# Reshaping a nanobody interface on the ribonuclease P protein

The target was the protein component of ribonuclease P from Candidatus Berkelbacteria, possibly only one domain of it. In bacteria, this protein assists a catalytic RNA that matures transfer RNA.

Target sequence: MLAKNNRLRDKKTISYIFKNGKRTNGSFFSLIYLPANENNFKAVFLIAKKVSKKATRRNRIRRLLSEAVRLIQKEKNLPKINLVVRVLFDPKEVKLDNIKKDFEKCFEKLS

The binder was a nanobody, a single antibody domain of 113 residues. Both chains are numbered sequentially, without an antibody numbering scheme.

Starting nanobody: QVQLQESGGGLVQAGGSLRLSCAASGNTRSILAIGWYRQAPGKEREFVAAISWEGNSVYADSVKGRFTISRDNAKNTVYLQMNSLKPEDTAVYYCASGPNSYWGQGTQVTVSS

The predicted pose of the binder on its target:
């Protein structure tokens, strides 16, 4: 759902963020982030097997979260950060708009 | 590390209300968020609601508008206020602090018609 330029893929960068990043939390996910050197937003969504054992369900959660962020991007500028989103609970039956609002509240705290 | 204890369950008529408590002890500074799950006999455990330490909350659609999750940071306790209860809400309710949380005994909620 996020454009390729907005996807954080480099394992060394992700590990560096885990070690050195600032932290905040949404209702069912943790955010770990650092300022981006480029004028952009990049994110990765991490869903451990303990959250859901089925790979198809983890992929569905990933798509749901990335779509929520994409909807924010359509309305306003995303923060210029490299972001790791770590899912804490499976948000089964949670509507997309409420996940979008959860991310919006988190992004307001980053400044 | 963190211990969670559920309480406040019971037997209630349909349309009634209950308030569940999730009391945290031990290393409570490590808590990022608290989630409620429920499990009816013969069914998988399902998500109900979650709240972050900062107060962000979300609900499963089946309980939205009827259940309210809230927190008392001074008491390290999260509450689940359940209104307009239905027989379908009958389950054991569990709280968890993350995917690695230990599951306790839970608290039984039984809604009679």
């Amino acid at each position: 759902m996020l454009a390729k330029n907005n996807r954080l893929r480099d394992k060394k960068t992700i590990s560096y963020i885990f070690k050195n990043g600032k932290r905040t939390n949404g209702s069912f996910f943790s955010l770990i982030y650092l300022p981006a050197n480029e004028n952009n937003f990049k994110a990765v969504f991490l869903i451990a097997k303990k959250v859901s054992k089925k790979a198809t369900r983890r992929n569905r959660i990933r798509r749901l979260l990335s779509e929520a962020v994409r909807l924010i991007q359509k309305e306003k500028n995303l923060p210029k950060i490299n972001l790791v989103v770590r899912v804490l609970f499976d948000p089964k039956e949670v509507k997309l708009d409420n996940i979008k609002k959860d991310f919006e509240k988190c992004f307001e705290k980053l400044s | 590390q963190v211990q969670l204890q559920e309480s406040g369950g019971g037997l209630v008529q349909a349309g009634g209300s209950l308030r569940l408590s999730c009391a945290a002890s031990g290393n409570t500074r490590s808590i990022l968020a608290i989630g409620w799950y429920r499990q009816a006999p013969g069914k998988e455990r399902e998500f109900v609601a979650a709240i972050s330490w900062e107060g962000n909350s979300v609900y499963a659609d089946s309980v939205k508008g009827r259940f309210t999750i809230s927190r008392d940071n001074a008491k390290n306790t999260v509450y689940l206020q359940m209104n307009s209860l239905k027989p379908e809400d009958t389950a054991v309710y569990y709280c968890a602090s993350g995917p690695n949380s230990y599951w306790g005994q839970g608290t039984q909620v039984t809604v009679s018609s």

The site combined several surfaces of the target: a polar stretch around Asn25, Gly26 and Ser27, a greasy patch at Leu88 and Phe89, a charged loop including Glu93 and Lys95, and helical residues such as Lys50, Asn98 and Asp102. In the starting model, the binder's Tyr37, Phe47 and Ala50 packed against target Phe89, while binder Asp61 paired with target Lys95.

No binder described here was made or tested; structures and outcomes alike are computed. Each candidate was compared with the best design so far, called the reference.

## 1. Serine 52 to methionine, glycine 98 to glutamate

The first candidate carried two mutations. In CDR2, Ser52 packed against target Asn25. In CDR3, Gly98 lay at the edge of target Leu88 and Phe89, making only slight contact.

The pair was predicted to be severely damaging, and the starting design remained the reference. The model gave no reliable placement for the complex, so the new contacts cannot be read. One plausible reason is size: both mutations put long side chains where small residues had been.

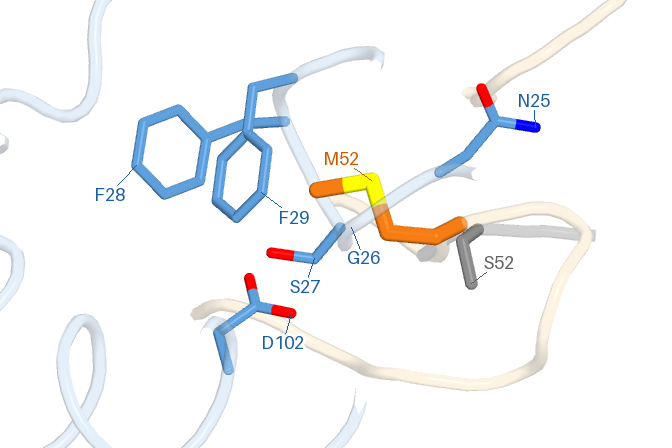
Serine 52 to methionine, with the old side chain in gray, the new one in orange and target residues including Asn25, Gly26 and Ser27 in blue, laid onto the earlier pose. The close-ups each come from a single predicted structure, whose polar contacts are dashed; the description keeps to bonds found in a majority of the models.

## 2. Leucine 32 to aspartate, glutamate 54 to aspartate

Leu32, in CDR1, packed against target Asn25 and Leu88. Glu54, in CDR2, had marginal contact with target Thr24, Asn25 and Lys109.

Together these mutations were predicted to be severely damaging, and the reference was unchanged. The binder adopted a different pose, in which Asp32 formed a salt bridge with target Lys92 and Asp54 held no lasting contact. Attraction between opposite charges may have favored that new position, but the contacts do not explain why it fared so poorly.

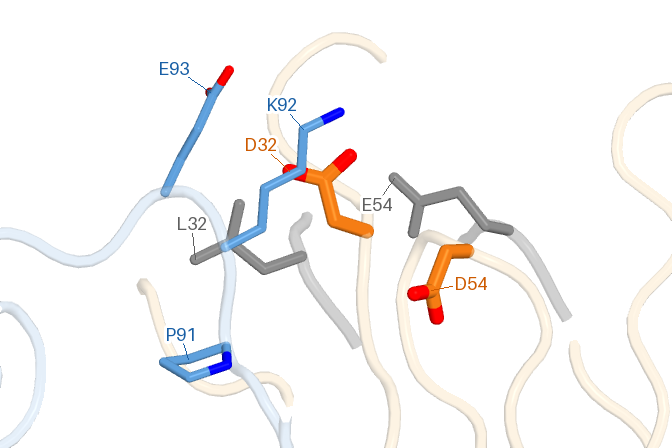
Leucine 32 to aspartate and glutamate 54 to aspartate near target Pro91, Lys92 and Glu93, with the old binder laid onto the new pose.

## 3. Alanine 50 to valine, glutamate 54 to glutamine, asparagine 56 to threonine

All three mutations fell in CDR2. Ala50 packed against target Phe89, and Glu54 remained at the margin near Thr24, Asn25 and Lys109. Asn56 did more: it packed on target Gly26, Ser27 and Lys105 and hydrogen-bonded to Asp102.

The trio was predicted to be severely damaging, so the starting design stayed the reference. Again the modelled complex was too uncertain to show what the new residues touched. Valine's extra bulk against Phe89 may have contributed, though the other two mutations could equally have mattered.

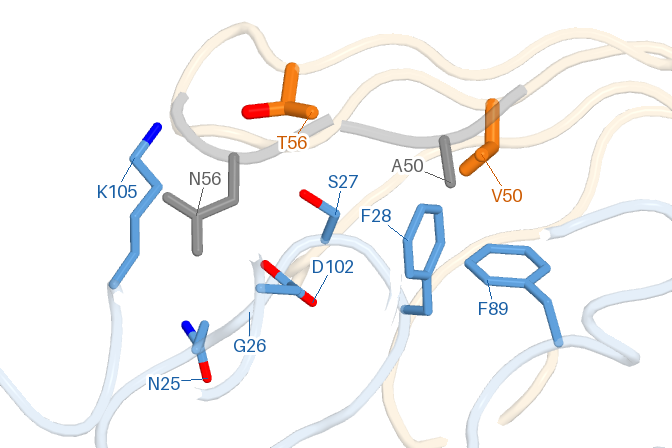
Asparagine 56 to threonine and alanine 50 to valine, with target residues including Phe89, Asp102 and Lys105.

## 4. Glutamate 54 to tryptophan, asparagine 100 to lysine

Here the lightly engaged Glu54 became a large aromatic residue. In CDR3, Asn100, which hydrogen-bonded to target Lys50 and packed against it, became lysine.

This candidate was predicted to be severely damaging and was not carried forward. No dependable pose emerged. A likely contributor was repulsion between the new Lys100 and target Lys50, both positively charged, but the effect of Trp54 cannot be separated from it.

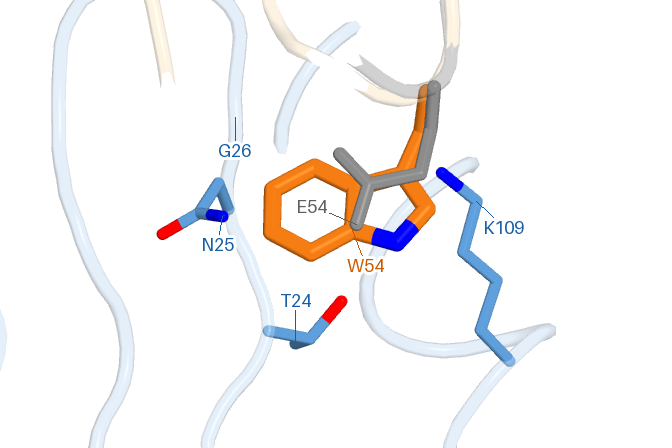
Glutamate 54 to tryptophan beside target Thr24, Asn25, Gly26 and Lys109, laid onto the earlier pose.

## 5. Leucine 32 to isoleucine, serine 52 to threonine, glycine 98 to phenylalanine

Leu32 packed on target Asn25 and Leu88, Ser52 packed on Asn25, and Gly98 only grazed Leu88 and Phe89. The first two mutations were modest in size; the third introduced an aromatic ring.

The combination was predicted to be severely damaging, leaving the reference as it was. Ile32 kept its predecessor's contacts, Thr52 shifted to target Ser27, and Phe98 packed on Leu88 and Phe89. Elsewhere, binder Tyr37 lost Phe89 and binder Phe47 lost Val94. Perhaps the bulky Phe98 displaced these framework neighbors, gaining one greasy contact at the expense of others.

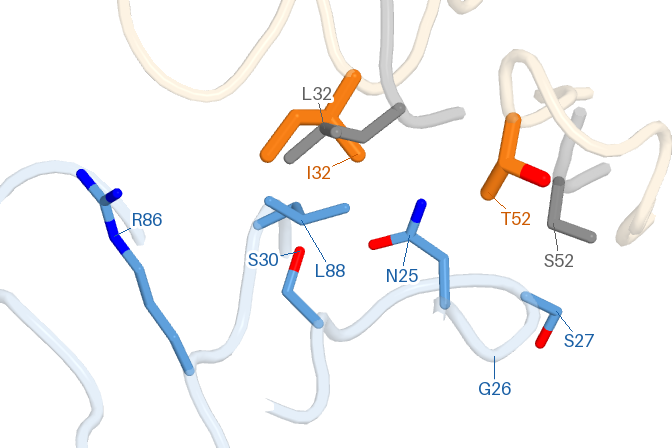
Leucine 32 to isoleucine and serine 52 to threonine near target Asn25, Ser27, Ser30 and Leu88.

## 6. Leucine 32 to glutamate, glutamate 54 to threonine, serine 57 to alanine

Leu32 still packed on target Asn25 and Leu88, and Glu54 still had only slight contact with Thr24, Asn25 and Lys109. Ser57, also in CDR2, brushed target Ser27.

This trio was predicted to be advantageous, and all three mutations entered the new reference. Glu32 hydrogen-bonded to target Asn25 and Ser30, while the Thr54 side chain hydrogen-bonded to the backbone of Asn25. Ala57 remained peripheral, and binder Lys64 lost its hydrogen bond to Asn98. The polar side chains probably suited this polar stretch, although the gain cannot be assigned to any single mutation.

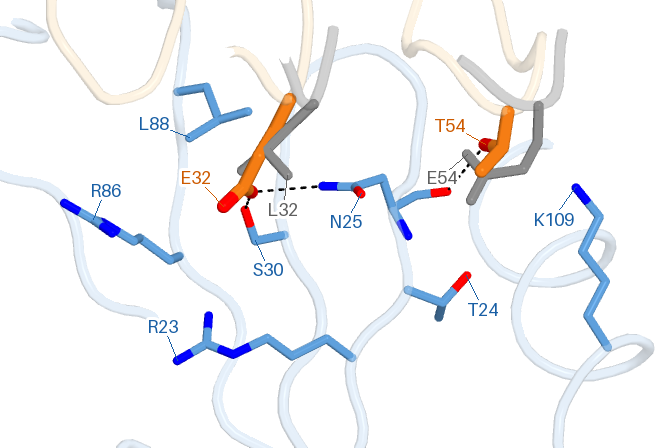
Leucine 32 to glutamate and glutamate 54 to threonine, with target residues including Asn25, Ser30 and Lys109.

## 7. Isoleucine 51 to valine, valine 58 to methionine

Ile51 touched target Ser27 only lightly. Val58 was more engaged, packing on target Ser27, Phe28, Val94 and Asp102.

The pair was predicted to be advantageous, and both mutations were carried forward. Val51 stayed peripheral. Met58 kept Phe28, Val94 and Asp102, exchanging Ser27 for Asn98. Binder Ser52 gained a side-chain hydrogen bond to the backbone of Gly26, and binder Ser101 packed on Lys50, while Phe47 lost Pro91. Methionine's longer side chain may have helped it reach Asn98, but Val51 changed at the same time.

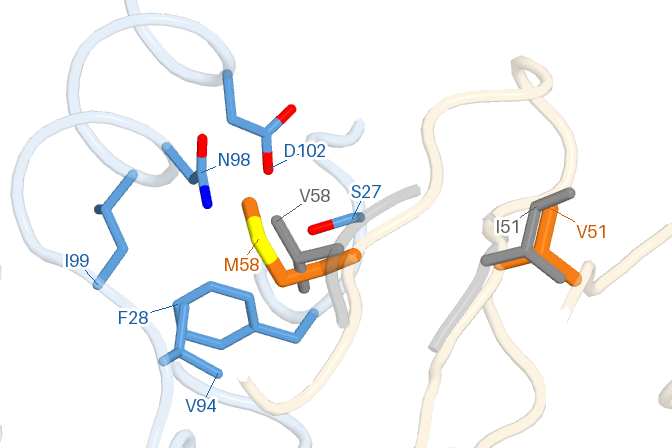
Valine 58 to methionine and isoleucine 51 to valine, with target residues including Phe28, Val94, Asn98 and Asp102.

## 8. Threonine 54 to glutamine, proline 99 to phenylalanine

In the updated reference, the Thr54 side chain hydrogen-bonded to the backbone of target Asn25. Pro99, in CDR3, formed a backbone hydrogen bond to target Lys50 and packed on Arg86 and Leu88.

Replacing both was predicted to be severely damaging, and neither mutation was kept. The model could not place the complex with confidence. Losing proline's rigid ring may have unsettled the CDR3 contact, though Gln54 could also have contributed.

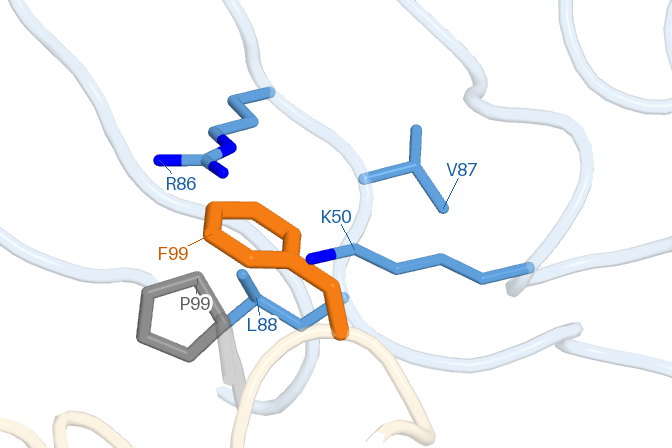
Proline 99 to phenylalanine near target Lys50, Arg86, Val87 and Leu88, laid onto the earlier pose.

## 9. Alanine 33 to valine, serine 52 to asparagine, tyrosine 59 to lysine

Ala33 packed on target Phe89. Ser52 packed on Ser27 and hydrogen-bonded through its side chain to the backbone of Gly26, whereas Tyr59 made little contact with Val94.

The three mutations were predicted to be severely damaging together, and the reference held. No trustworthy contacts could be assigned to the new residues. Added bulk at position 33, close to Phe89, is one possible cause among the three changes.

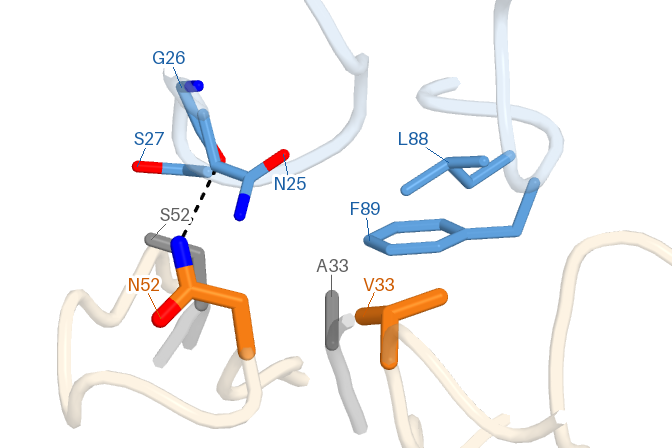
Alanine 33 to valine and serine 52 to asparagine, with target residues including Gly26, Ser27 and Phe89.

## 10. Valine 51 to isoleucine, alanine 57 to serine, methionine 58 to valine

These mutations restored the starting residues at three CDR2 positions. Val51 and Ala57 lightly touched target Ser27; Met58 packed on Phe28, Val94, Asn98 and Asp102.

The reversal was predicted to be damaging, though less so than the severe cases, and the reference retained Val51, Ala57 and Met58. Val58 regained Ser27 but lost Asn98, consistent with its shorter reach. Binder Asn56 gained a side-chain hydrogen bond to the backbone of Asp102. Against that, the side chains of Tyr37 and Ser52 lost hydrogen bonds to the backbones of Asp90 and Gly26, respectively, and Phe47 no longer packed on Asp90.

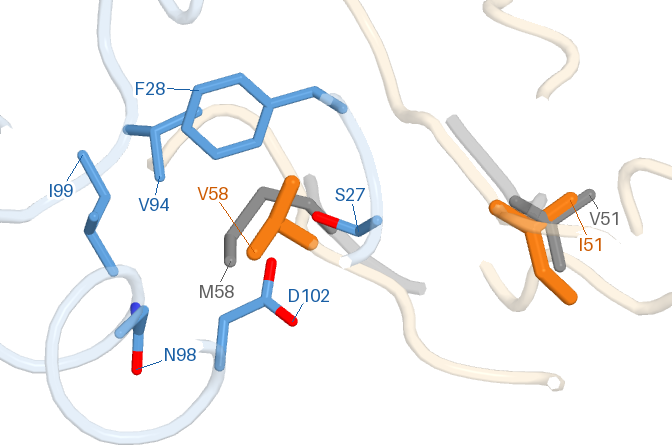
Methionine 58 to valine and valine 51 to isoleucine, with target residues including Ser27, Phe28, Asn98 and Asp102.

## 11. Alanine 50 to tyrosine, alanine 96 to methionine, proline 99 to asparagine

Ala50 packed on target Phe89, and Ala96, in CDR3, just met the same residue. Pro99 supplied its backbone hydrogen bond to Lys50 and packed on Arg86 and Leu88.

This candidate was predicted to be severely damaging, so none of its mutations advanced. Its pose was unresolved. Crowding near Phe89 is a reasonable suspicion, since tyrosine and methionine are both much larger than alanine, but the loss of Pro99 is another.

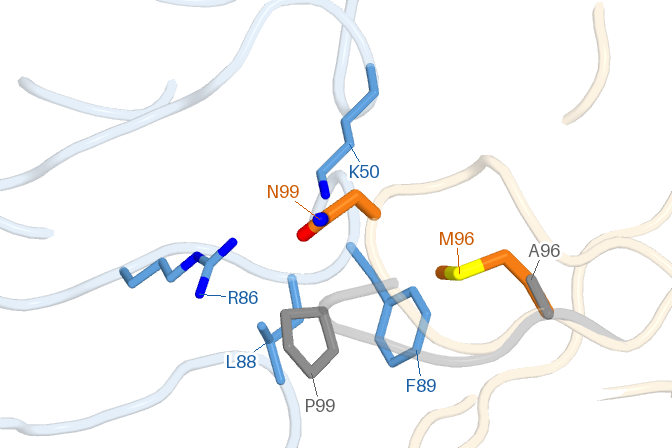
Proline 99 to asparagine and alanine 96 to methionine near target Lys50, Arg86, Leu88 and Phe89, laid onto the earlier pose.

## 12. Threonine 28 to isoleucine, threonine 54 to aspartate

Thr28, in CDR1, had no stable contact with the target. Thr54 hydrogen-bonded through its side chain to the backbone of target Asn25.

The pair was predicted to be severely damaging, and both threonines stayed in the reference. Ile28 still found no stable partner, while Asp54 formed a salt bridge with target Lys109. Yet Glu32 lost its hydrogen bond to Asn25, Ser52 lost its bond to the Gly26 backbone, and Asn56 stopped packing on Gly26. The new charge pairing apparently did not repay those polar losses.

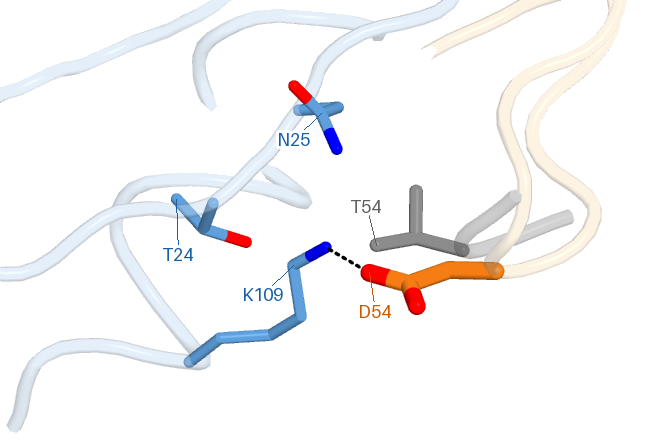
Threonine 54 to aspartate beside target Thr24, Asn25 and Lys109.

## 13. Glycine 35 to valine, asparagine 100 to serine

Gly35, in CDR1, lay just within reach of target Phe89. In this reference, Asn100 had only slight contact with Lys50.

Together the mutations were predicted to be severely damaging, and the reference was retained. The model offered no firm pose. Glycine has no side chain, so valine may have crowded the space beside Phe89; the part played by Ser100 remains unknown.

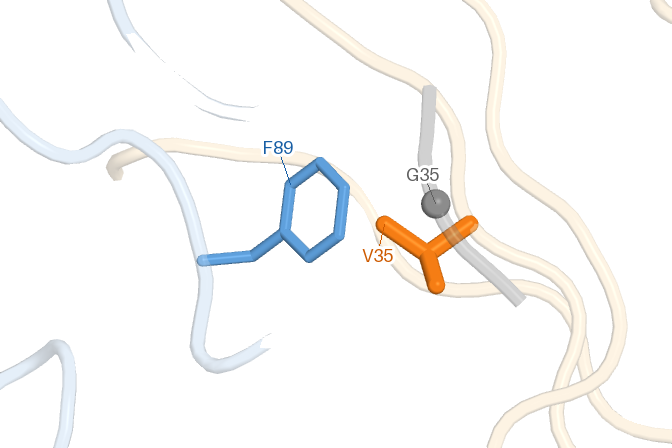
Glycine 35 to valine beside target Phe89.

## 14. Glycine 35 to leucine, threonine 54 to tyrosine, proline 99 to lysine

Gly35 again sat at the edge of target Phe89, Thr54 bonded to the Asn25 backbone, and Pro99 joined Lys50 through its backbone while packing on Arg86 and Leu88.

The trio was predicted to be severely damaging and was set aside. Its contacts could not be established. Lys99 would have brought positive charge toward target Lys50 and Arg86, a plausible source of repulsion, but two other sites had also changed.

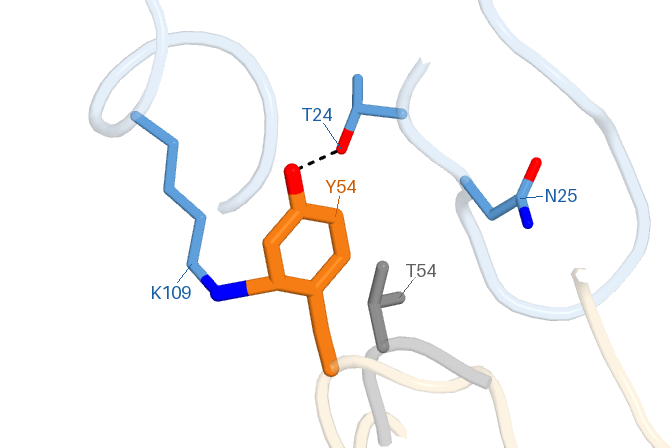
Threonine 54 to tyrosine beside target Thr24, Asn25 and Lys109.

## 15. Serine 52 to threonine, serine 101 to aspartate

Ser52 packed on target Ser27 and bonded through its side chain to the Gly26 backbone. Ser101, in CDR3, packed on target Lys50.

The pair was predicted to be severely damaging, leaving the reference intact. Thr52 nevertheless kept the Gly26 bond and packed on Asn25 and Ser27, and Asp101 formed a salt bridge with Lys50. The side chains of Asn56 and Asn100 also gained hydrogen bonds to the backbones of Asn25 and Lys50, and Met58 packed on Ser27. But Glu32 lost its bonds to Asn25 and Ser30, and Pro99 lost Arg86. Those losses may have mattered, though the contacts do not fully account for so large a drop.

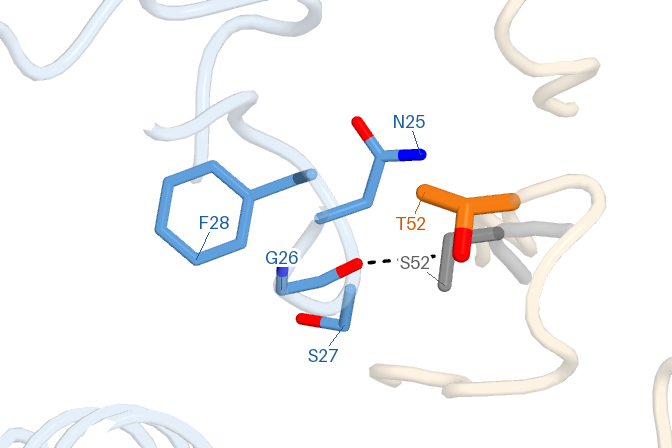
Serine 52 to threonine near target Asn25, Gly26, Ser27 and Phe28.

## 16. Glycine 35 to threonine, serine 52 to asparagine, proline 99 to isoleucine

Gly35 bordered target Phe89, Ser52 held the Gly26 backbone and packed on Ser27, and Pro99 contacted Lys50, Arg86 and Leu88 as before.

This combination was predicted to be severely damaging, and the reference did not change. With no settled pose, its contacts offer no explanation. All three new side chains were larger than those they replaced, so crowding is possible.

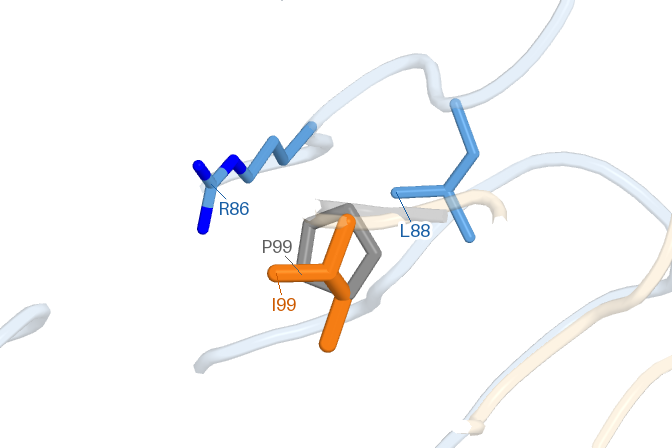
Proline 99 to isoleucine near target Arg86 and Leu88, laid onto the earlier pose.

## 17. Glycine 35 to serine, tyrosine 59 to leucine, serine 101 to lysine

Gly35 lay beside target Phe89, Tyr59 met Val94 only weakly, and Ser101 packed on Lys50.

The three mutations were predicted to be severely damaging, and none was adopted. The modelled interface was again unreliable. Like-charge repulsion between binder Lys101 and target Lys50 is a likely contributor, but not an isolated one.

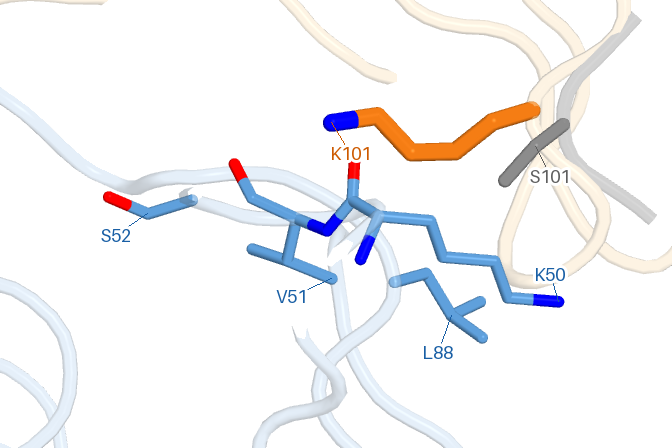
Serine 101 to lysine near target Lys50, Val51, Ser52 and Leu88, laid onto the earlier pose.

## The best design

The best design overall was the reference established by candidate 7. It combined leucine 32 to glutamate, isoleucine 51 to valine, glutamate 54 to threonine, serine 57 to alanine and valine 58 to methionine, and was predicted to be a large improvement on the start.

Final nanobody: QVQLQESGGGLVQAGGSLRLSCAASGNTRSIEAIGWYRQAPGKEREFVAAVSWTGNAMYADSVKGRFTISRDNAKNTVYLQMNSLKPEDTAVYYCASGPNSYWGQGTQVTVSS

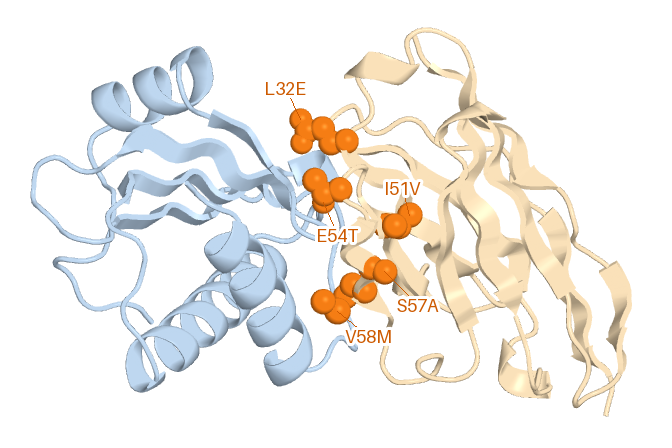
The complete final complex, with the target in pale blue, the binder in pale orange and the side chains changed from the start as orange spheres.

## What this target wants from a binder

The predictions favored small residues around target Phe89. Binder Ala33, Ala50 and Gly35 belonged to the best interface, and every candidate that enlarged one of them fared badly. Tyr37 and Phe47 supplied the larger aromatic surfaces there.

Near target Asn25 to Ser30, the predictions favored compact or polar side chains able to hydrogen-bond: Glu32, Ser52, Thr54 and Asn56. Exact fit seemed to matter, since aspartate at 32 or 54 appeared only in damaging combinations, even where it formed a salt bridge. At position 58, methionine was favored over valine in both directions of exchange, always alongside other mutations.

In CDR3, Pro99 was best left alone: phenylalanine, asparagine, lysine and isoleucine all appeared in severely damaging candidates. Adding lysine near target Lys50 is also best avoided, as is assuming that a new salt bridge will compensate for lost contacts.

These lessons remain provisional. Every candidate changed at least two residues, so no mutation was tested alone.